User: The target is the HicB-like antitoxin of toxin-antitoxin system domain-containing protein from Alphaproteobacteria.

Target sequence: MSEAPVYRTELSRGPPEEGGYYVVSYPEIPGCFGVGDTQAEAVEDGRRALIAVLDALKAVDRPPPEARGESA

Starting nanobody, numbered sequentially: QVKLEESGGGLVQAGGSLRLSCAASGSLSSIYRIGWFRQAPGKEREFVADINVLYDATYYADSVKGRFTIYRDNYKNTVYLQMNSLKPEDTAVYYCNAKDSRRPRKYWGQGTQVTVSS

This is the structural model for those sequences.
């Protein structure tokens, strides 16, 4: 199968006293986060982080994490 | 609390190579990604490459893919950017950037100038 799993994406915002940054996280993939000063920046940073992690796992012949609610 | 020092910049002819170093110090236990951005005069700062230290996962901007390689040493305190096949359009100040997973902040170095002459 050549279909990639679809991972859940969670958007959260830091406290205003810490600058009000945005965090995009992938609960199914520990340590994979995007951050930014805007929502768009955080989403793009998260996309870069996700692609890099999946590529790294493939390069060492490790399966990608299971995506919940998806047929993987 | 996190300090980043860039080095390795300089003047090089087109087609040449340079290796940039980013030495990180301070409270590094929650730093999860270290990488590089660059800014040419009159342009916005742009992403170049970074590495996720948990997975050793790398990502490259399309404009540098195949020419630049990011890697870290065994001690995880220094990240390198090997820049090959340099072009005049790579001329910029290169900034090291670190991201902290506990308090997602961006830490920046002061920059190192790379100048590629034709």
């Amino acid at each position: 199968m050549s279909e990639a799993p679809v991972y859940r994406t969670e958007l959260s915002r830091g406290p205003p006293e810490e600058g009000g940054y945005y965090v995009v996280s992938y609960p199914e993939i520990p340590g994979c986060f995007g951050v930014g000063d805007t929502q768009a920046e955080a989403v793009e940073d998260g996309r870069r982080a996700l692609i890099a992690v999946l590529d790294a796992l493939k390069a060492v012949d490790r399966p990608p994490p299971e995506a919940r609610g998806e047929s993987a | 609390q996190v300090k980043l020092e860039e080095s390795g910049g300089g003047l090089v002819q087109a087609g040449g190579s340079l290796r940039l170093s980013c030495a990180a110090s301070g409270s590094l236990s929650s730093i999860y990604r270290i990488g590089w951005f660059r800014q040419a005069p009159g342009k916005e700062r742009e992403f170049v490459a970074d590495i996720n230290v948990l997975y050793d996962a790398t990502y490259y901007a399309d404009s540098v893919k195949g020419r630049f390689t990011i890697y870290r040493d065994n001690y995880k305190n220094t990240v390198y950017l090997q820049m090959n096949s340099l072009k005049p359009e790579d001329t910029a100040v290169y900034y090291c950037n670190a991201k902290d997973s506990r308090r997602p902040r961006k830490y920046w170095g002061q920059g190192t100038q790379v100048t590629v002459s034709s």

Advisor: All structures and binding effects here are computed rather than measured, and may be mistaken.

User: What happens with asparagine in place of the binder's Asp56, in CDR2?

Advisor: Predicted binding is about the same. Either side chain only grazes the target's Ala56, so the charge probably matters little here. The binder's Arg103 loses its salt bridge to the target's Glu18 without evident cost.

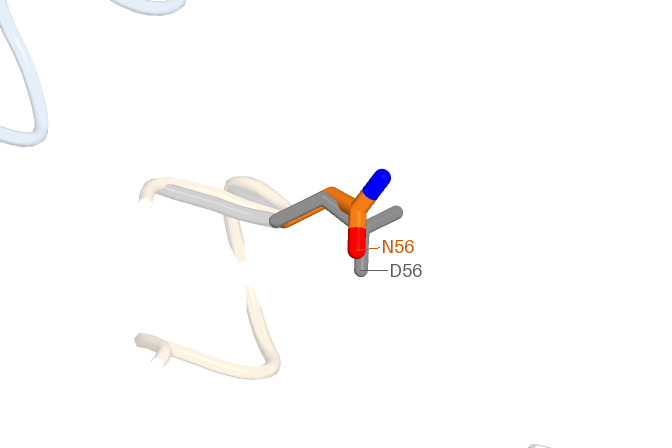
Asparagine in place of Asp56, with the old side chain gray and the new orange; target residues are blue in the close-ups, but none is near enough here. Only one of the repeated predictions is pictured each time, with dashes for its possible hydrogen bonds; only those that persist from model to model count as bonds in the text.

User: And glutamine in place of Tyr55 in CDR2, with threonine in place of Arg103 in CDR3?

Advisor: This variant is predicted to bind far worse, with no reliable placement on the target. Tyr55 lay against the target's Pro30 and Val53 and hydrogen-bonded to the Pro30 backbone. Since Arg103's salt bridge seemed dispensable, losing the ring is the likelier cause, though the mutations aren't separated.

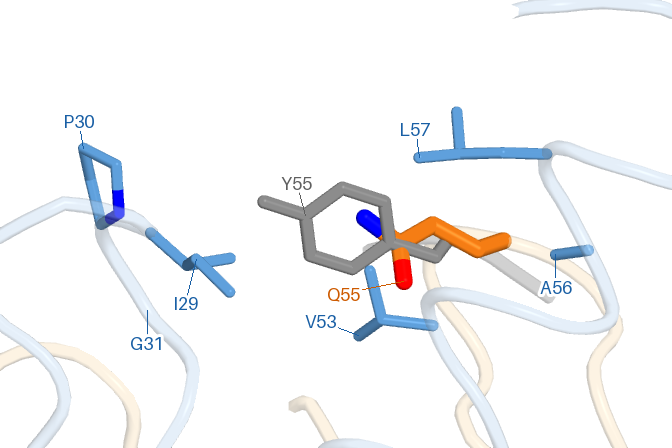
Glutamine in place of Tyr55, near the target's Pro30, Val53 and Leu57.

User: What about leucine in place of Arg33 in CDR1, plus histidine in place of Lys99, arginine in place of Pro104 and arginine in place of Lys106 in CDR3?

Advisor: Again the variant is predicted to bind far worse, and no dependable pose emerges. Arg33 and Lys99 both paired with the target's Asp45, Lys106 paired with its Glu41, and Pro104 rested on its Tyr21, Val23 and Val35. Removing both partners of Asp45 while putting a charge on a hydrophobic patch could explain it.

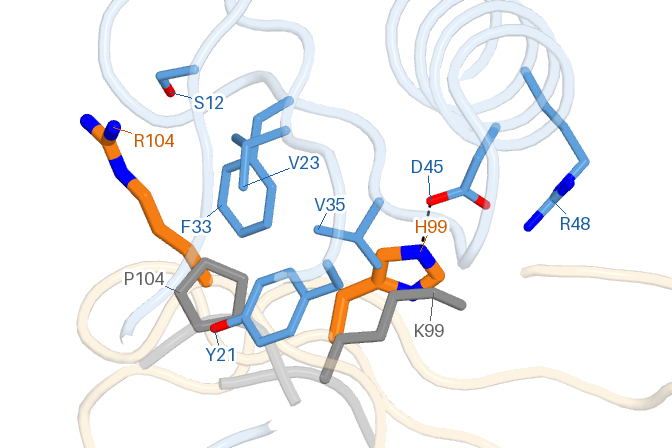
Arginine in place of Pro104 and histidine in place of Lys99, near the target's Tyr21, Val23, Val35 and Asp45.

User: Isoleucine in place of Pro104, alone?

Advisor: That leaves predicted binding roughly unchanged. Of proline's three partners, isoleucine keeps only Val23, but the binder's Lys106 now covers the target's Tyr21, and Arg105 takes over Arg103's salt bridge. The loop seems able to adjust around another nonpolar residue.

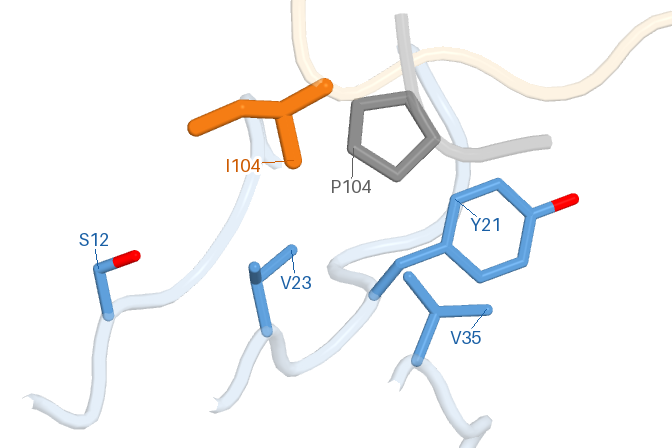
Isoleucine in place of Pro104, near the target's Tyr21, Val23 and Val35.

User: Suppose we put leucine in place of Arg33, asparagine in place of Leu54, leucine in place of Ala57 and tyrosine in place of Arg103.

Advisor: The variant is predicted to bind about as well, in a shifted pose. Leu33 gives up arginine's bonds to the target's Asp45 and Phe33 backbone and meets its Ala52. Leu57 moves from the target's Ala52 and Val53 to its Asp55, while Asn54 and Tyr103 make no lasting contact. Backbone hydrogen bonds to the target's Pro30 and Gly31 disappear, perhaps offset by the binder's Tyr55 reaching the target's Ala56 and Val60.

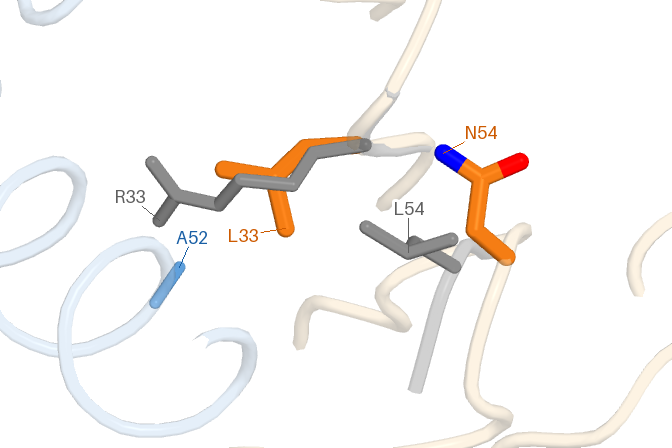
Leucine in place of Arg33 and asparagine in place of Leu54, near the target's Ala52, with the old binder overlaid on the new pose.

User: How about tyrosine in place of Asp56, with isoleucine in place of Pro104?

Advisor: No real change in binding is predicted. Even the larger Tyr56 only brushes the target's Ala56. Ile104 lies against the target's Gly14, Tyr21 and Val23, an apparently even trade for proline's contacts. The starting design remains the incumbent.

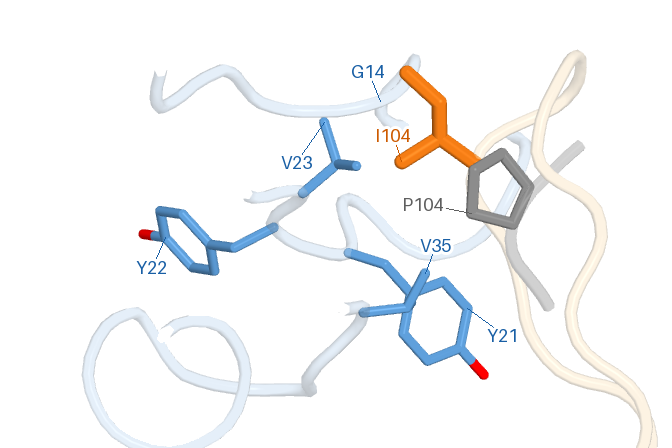
Isoleucine in place of Pro104, near the target's Gly14, Tyr21 and Val23.

User: And phenylalanine in place of Asp100, with glutamate in place of Arg102, both in CDR3?

Advisor: This pair is predicted to bind better and becomes the incumbent. The contacts explain little: neither old residue held the target, Phe100 only skims its Phe33, and Glu102 stays clear. The effect may be indirect, as the binder's Pro104 moves from the target's Val35 to Phe33, and Arg33 gains contact with the target's Ala49.

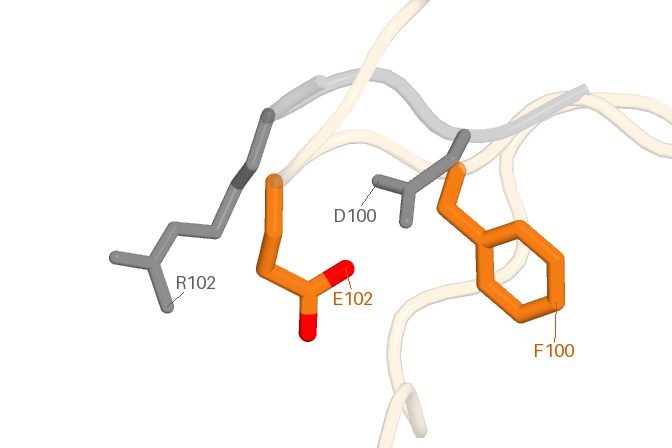
Phenylalanine in place of Asp100 and glutamate in place of Arg102, with no target residue close enough to draw.

User: From there, alanine in place of Ser101 and leucine in place of Pro104?

Advisor: Predicted binding stays level, so neither is adopted. Position 101 remains off the target. Leu104 keeps proline's contacts with the target's Val23 and Phe33 but not Tyr21, which instead forms a hydrogen bond with the backbone of the binder's Arg105.

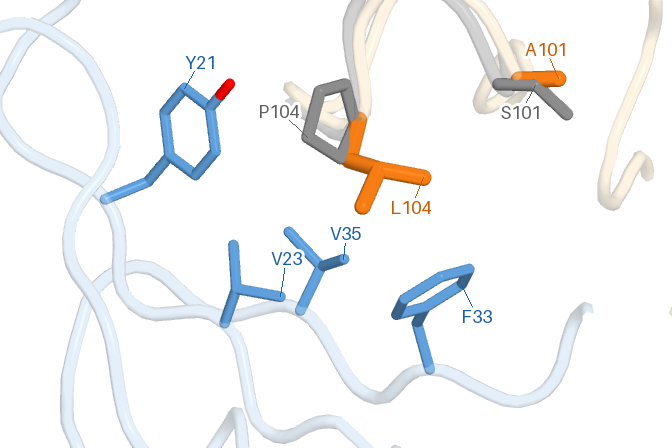
Leucine in place of Pro104 and alanine in place of Ser101, near the target's Tyr21, Val23 and Phe33.

User: What of leucine in place of Asn52 and alanine in place of Thr58, in CDR2?

Advisor: The variant is predicted to bind worse. Both positions touch the target only lightly, before and after, and the binder's Pro104 slips off the target's Val23. Leucine's side chain cannot hydrogen-bond to the target's Gly31 as asparagine's can, but the incumbent already lacks that bond, so the cause is unclear.

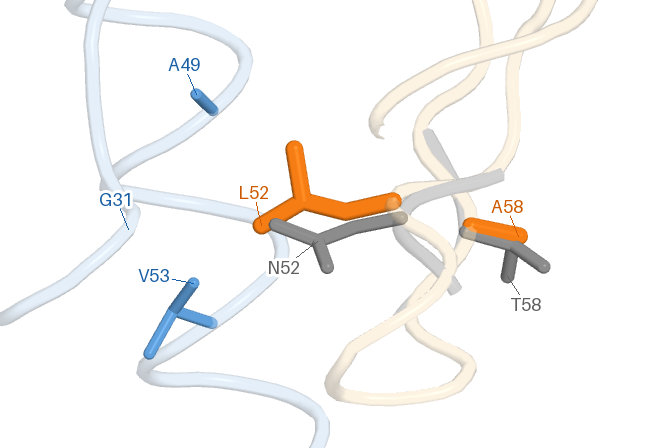
Leucine in place of Asn52 and alanine in place of Thr58, near the target's Gly31, Ala49 and Val53.

User: Leucine in place of Ala57, with tyrosine in place of Lys99?

Advisor: These are predicted to bind far worse, leaving no trustworthy pose. Ala57 sat against the target's helix at Ala52 and Val53, while Lys99 touched its Val35 and paired with Asp45. Leu57 was tolerated earlier in a shifted pose, so suspicion falls more on losing the lysine's charge.

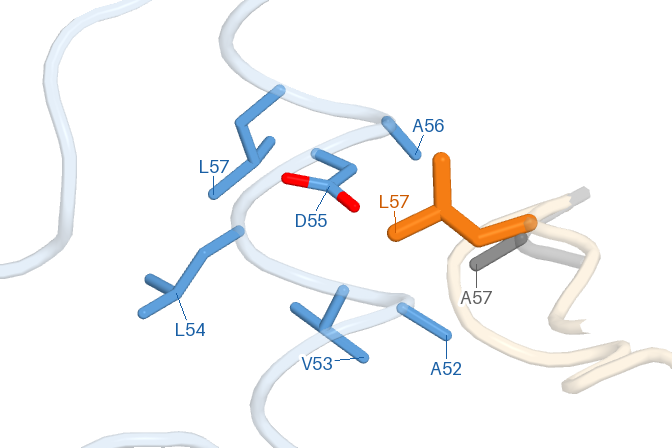
Leucine in place of Ala57, overlaid on the earlier pose near the target's Ala52 and Val53.

User: What about arginine in place of Tyr55 and lysine in place of Tyr59?

Advisor: Far worse binding is predicted, without a convincing placement. Both CDR2 rings lay on the target's helix, Tyr55 on Val53 and Tyr59 on Arg48, Ile51 and Ala52. Flexible cations probably cover this largely nonpolar surface poorly, and Arg48 may repel the lysine.

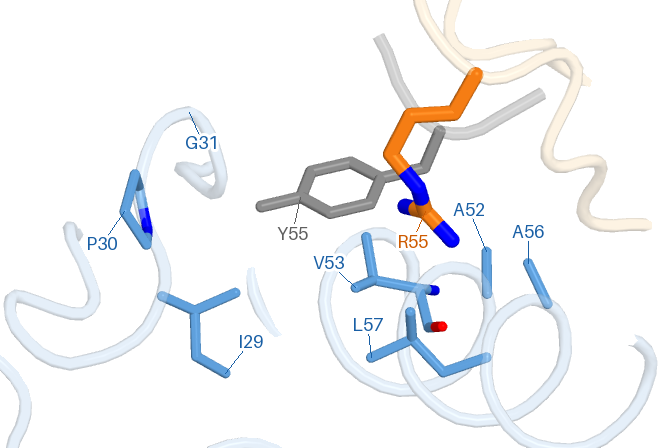
Arginine in place of Tyr55, overlaid on the earlier pose near the target's Pro30, Val53 and Leu57.

User: And lysine in place of Arg33, with lysine in place of Asp56?

Advisor: This variant is predicted to bind worse. Lys33 keeps the salt bridge to the target's Asp45 but loses arginine's contact with Ala49 and hydrogen bond to the Phe33 backbone. Position 56 has no stable contact either way. Keeping a charge near the target's Arg48 without those extra contacts may be a poor trade.

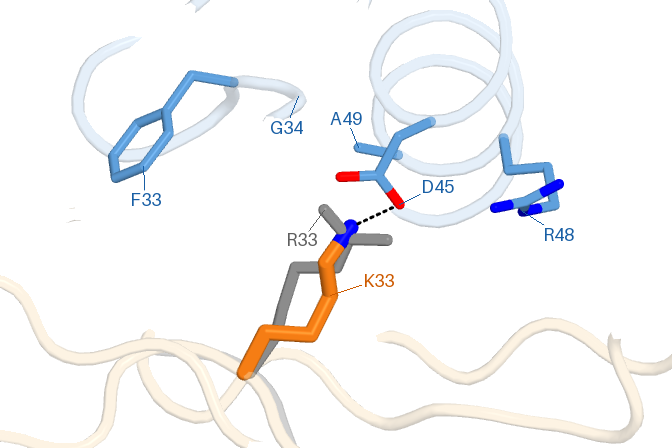
Lysine in place of Arg33, near the target's Phe33, Asp45, Arg48 and Ala49.

User: What happens with threonine in place of Arg33, aspartate in place of Phe100, alanine in place of Ser101 and leucine in place of Pro104?

Advisor: The combination is predicted to bind better, making it the incumbent. Thr33 loses all of arginine's contacts, including the unfavorable closeness to the target's Arg48. The binder's Tyr32 leaves the target's Phe33, but Ala101 and Lys99 now lie against it alongside Leu104, and Lys99 bonds to its backbone. The binder's Asn52 regains its bond to the target's Gly31.

Asp100, like phenylalanine, hardly touches the target. Ala101 and Leu104 made no difference earlier, so the gain may depend on position 33 or 100 changing too.

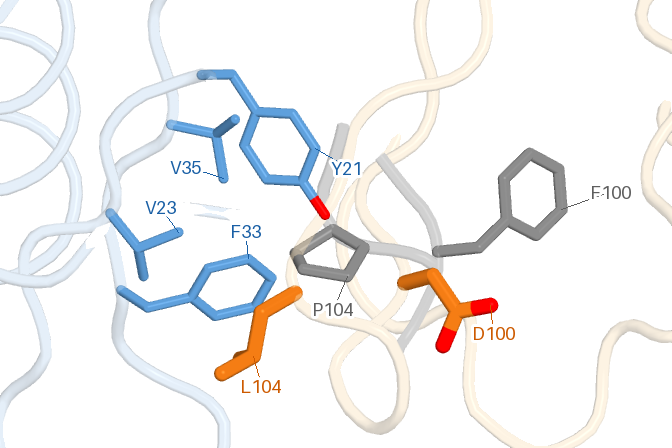
Leucine in place of Pro104 and aspartate in place of Phe100, near the target's Val23 and Phe33.

User: Now valine in place of Ala57, arginine in place of Tyr59, leucine in place of Ala101 and proline in place of Leu104?

Advisor: The variant is predicted to bind far worse, and the pose moves. Arg59 trades tyrosine's helix contacts for a salt bridge with the target's Asp45, Val57 loses the target's Val53, and the binder's Phe47 leaves the target's Arg48. Leu101 stays on the target's Phe33, and Pro104 returns to its original patch. Losing the helix contacts looks the likeliest cause.

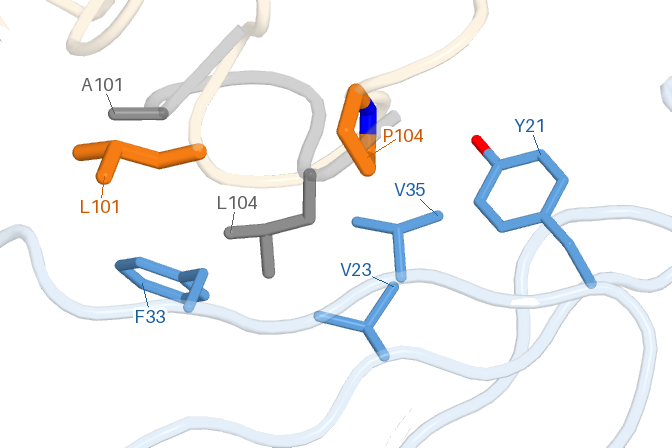
Proline in place of Leu104 and leucine in place of Ala101, near the target's Tyr21, Val23, Phe33 and Val35.

User: Asparagine in place of Tyr32, with alanine in place of Leu54?

Advisor: Predicted binding holds steady, and the incumbent stays. Asn32 turns a glancing contact with the target's Gly31 into a hydrogen bond to its backbone, while Ala54 loses leucine's faint touch on Pro30 and Gly31. Both positions seem peripheral.

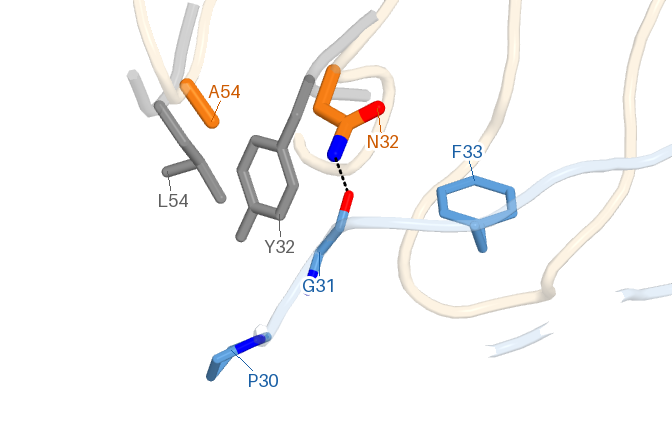
Asparagine in place of Tyr32 and alanine in place of Leu54, near the target's Pro30, Gly31 and Phe33.

User: Phenylalanine in place of Tyr59?

Advisor: It is predicted to bind about equally, so tyrosine stays. Phenylalanine covers the same target residues, Arg48, Ile51 and Ala52, suggesting that the ring does the work and the hydroxyl adds little.

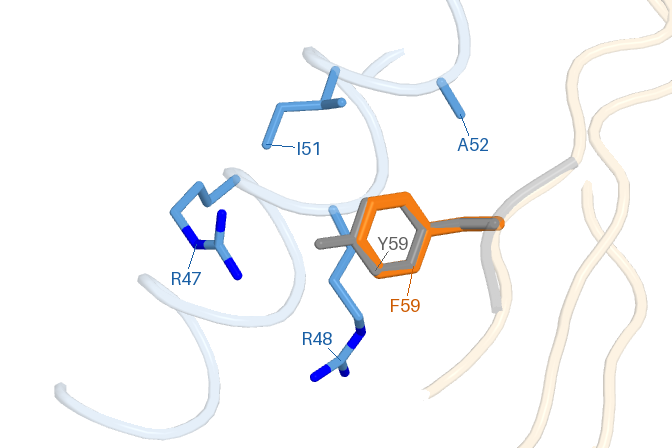
Phenylalanine in place of Tyr59, near the target's Arg48, Ile51 and Ala52.

User: And tryptophan in place of Tyr55?

Advisor: This mutation is predicted to bind better and is kept. Tryptophan preserves the hydrogen bond to the target's Pro30 backbone and the contacts with Pro30, Val53 and Leu57, then adds Ile29 and Pro65. The binder's Leu54 also settles onto Pro30. The larger ring probably fills this hydrophobic site more completely.

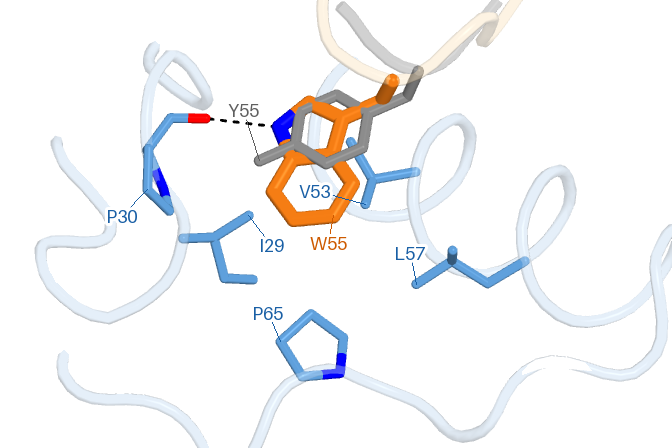
Tryptophan in place of Tyr55, among the target's Ile29, Pro30, Val53, Leu57 and Pro65.

User: Which design is best overall, and what does this target want?

Advisor: The tryptophan variant, which differs from the start by Thr33, Trp55, Ala101, Glu102 and Leu104. It is predicted to bind far better than the start, with moderate confidence in the modelled interface.

Its sequence: QVKLEESGGGLVQAGGSLRLSCAASGSLSSIYTIGWFRQAPGKEREFVADINVLWDATYYADSVKGRFTIYRDNYKNTVYLQMNSLKPEDTAVYYCNAKDAERLRKYWGQGTQVTVSS

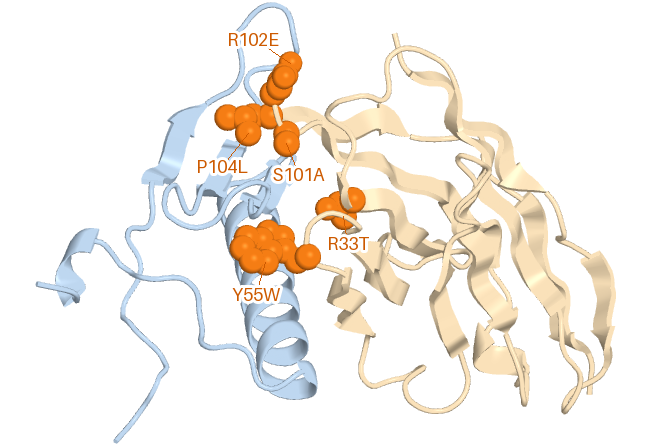
The final complex, with the target pale blue, the binder pale orange and side chains that differ from the start as orange spheres.

The predictions favor two aromatic anchors in CDR2: tryptophan at 55, between the target's Pro30 loop and its helix, and tyrosine or phenylalanine at 59, against the target's Arg48, Ile51 and Ala52. Alanine at 57 fits the helix between them, and asparagine at 52 can bond to the target's Gly31 backbone.

In CDR3, they favor lysine at 99 to pair with the target's Asp45, and a nonpolar residue at 104 over its Val23 and Phe33. Position 33 needs no charge in the final combination, and position 56 appears permissive.

The changes to avoid are replacing either CDR2 ring with a flexible polar or charged side chain, removing Lys99 and putting arginine at 104, though each was seen only alongside other mutations.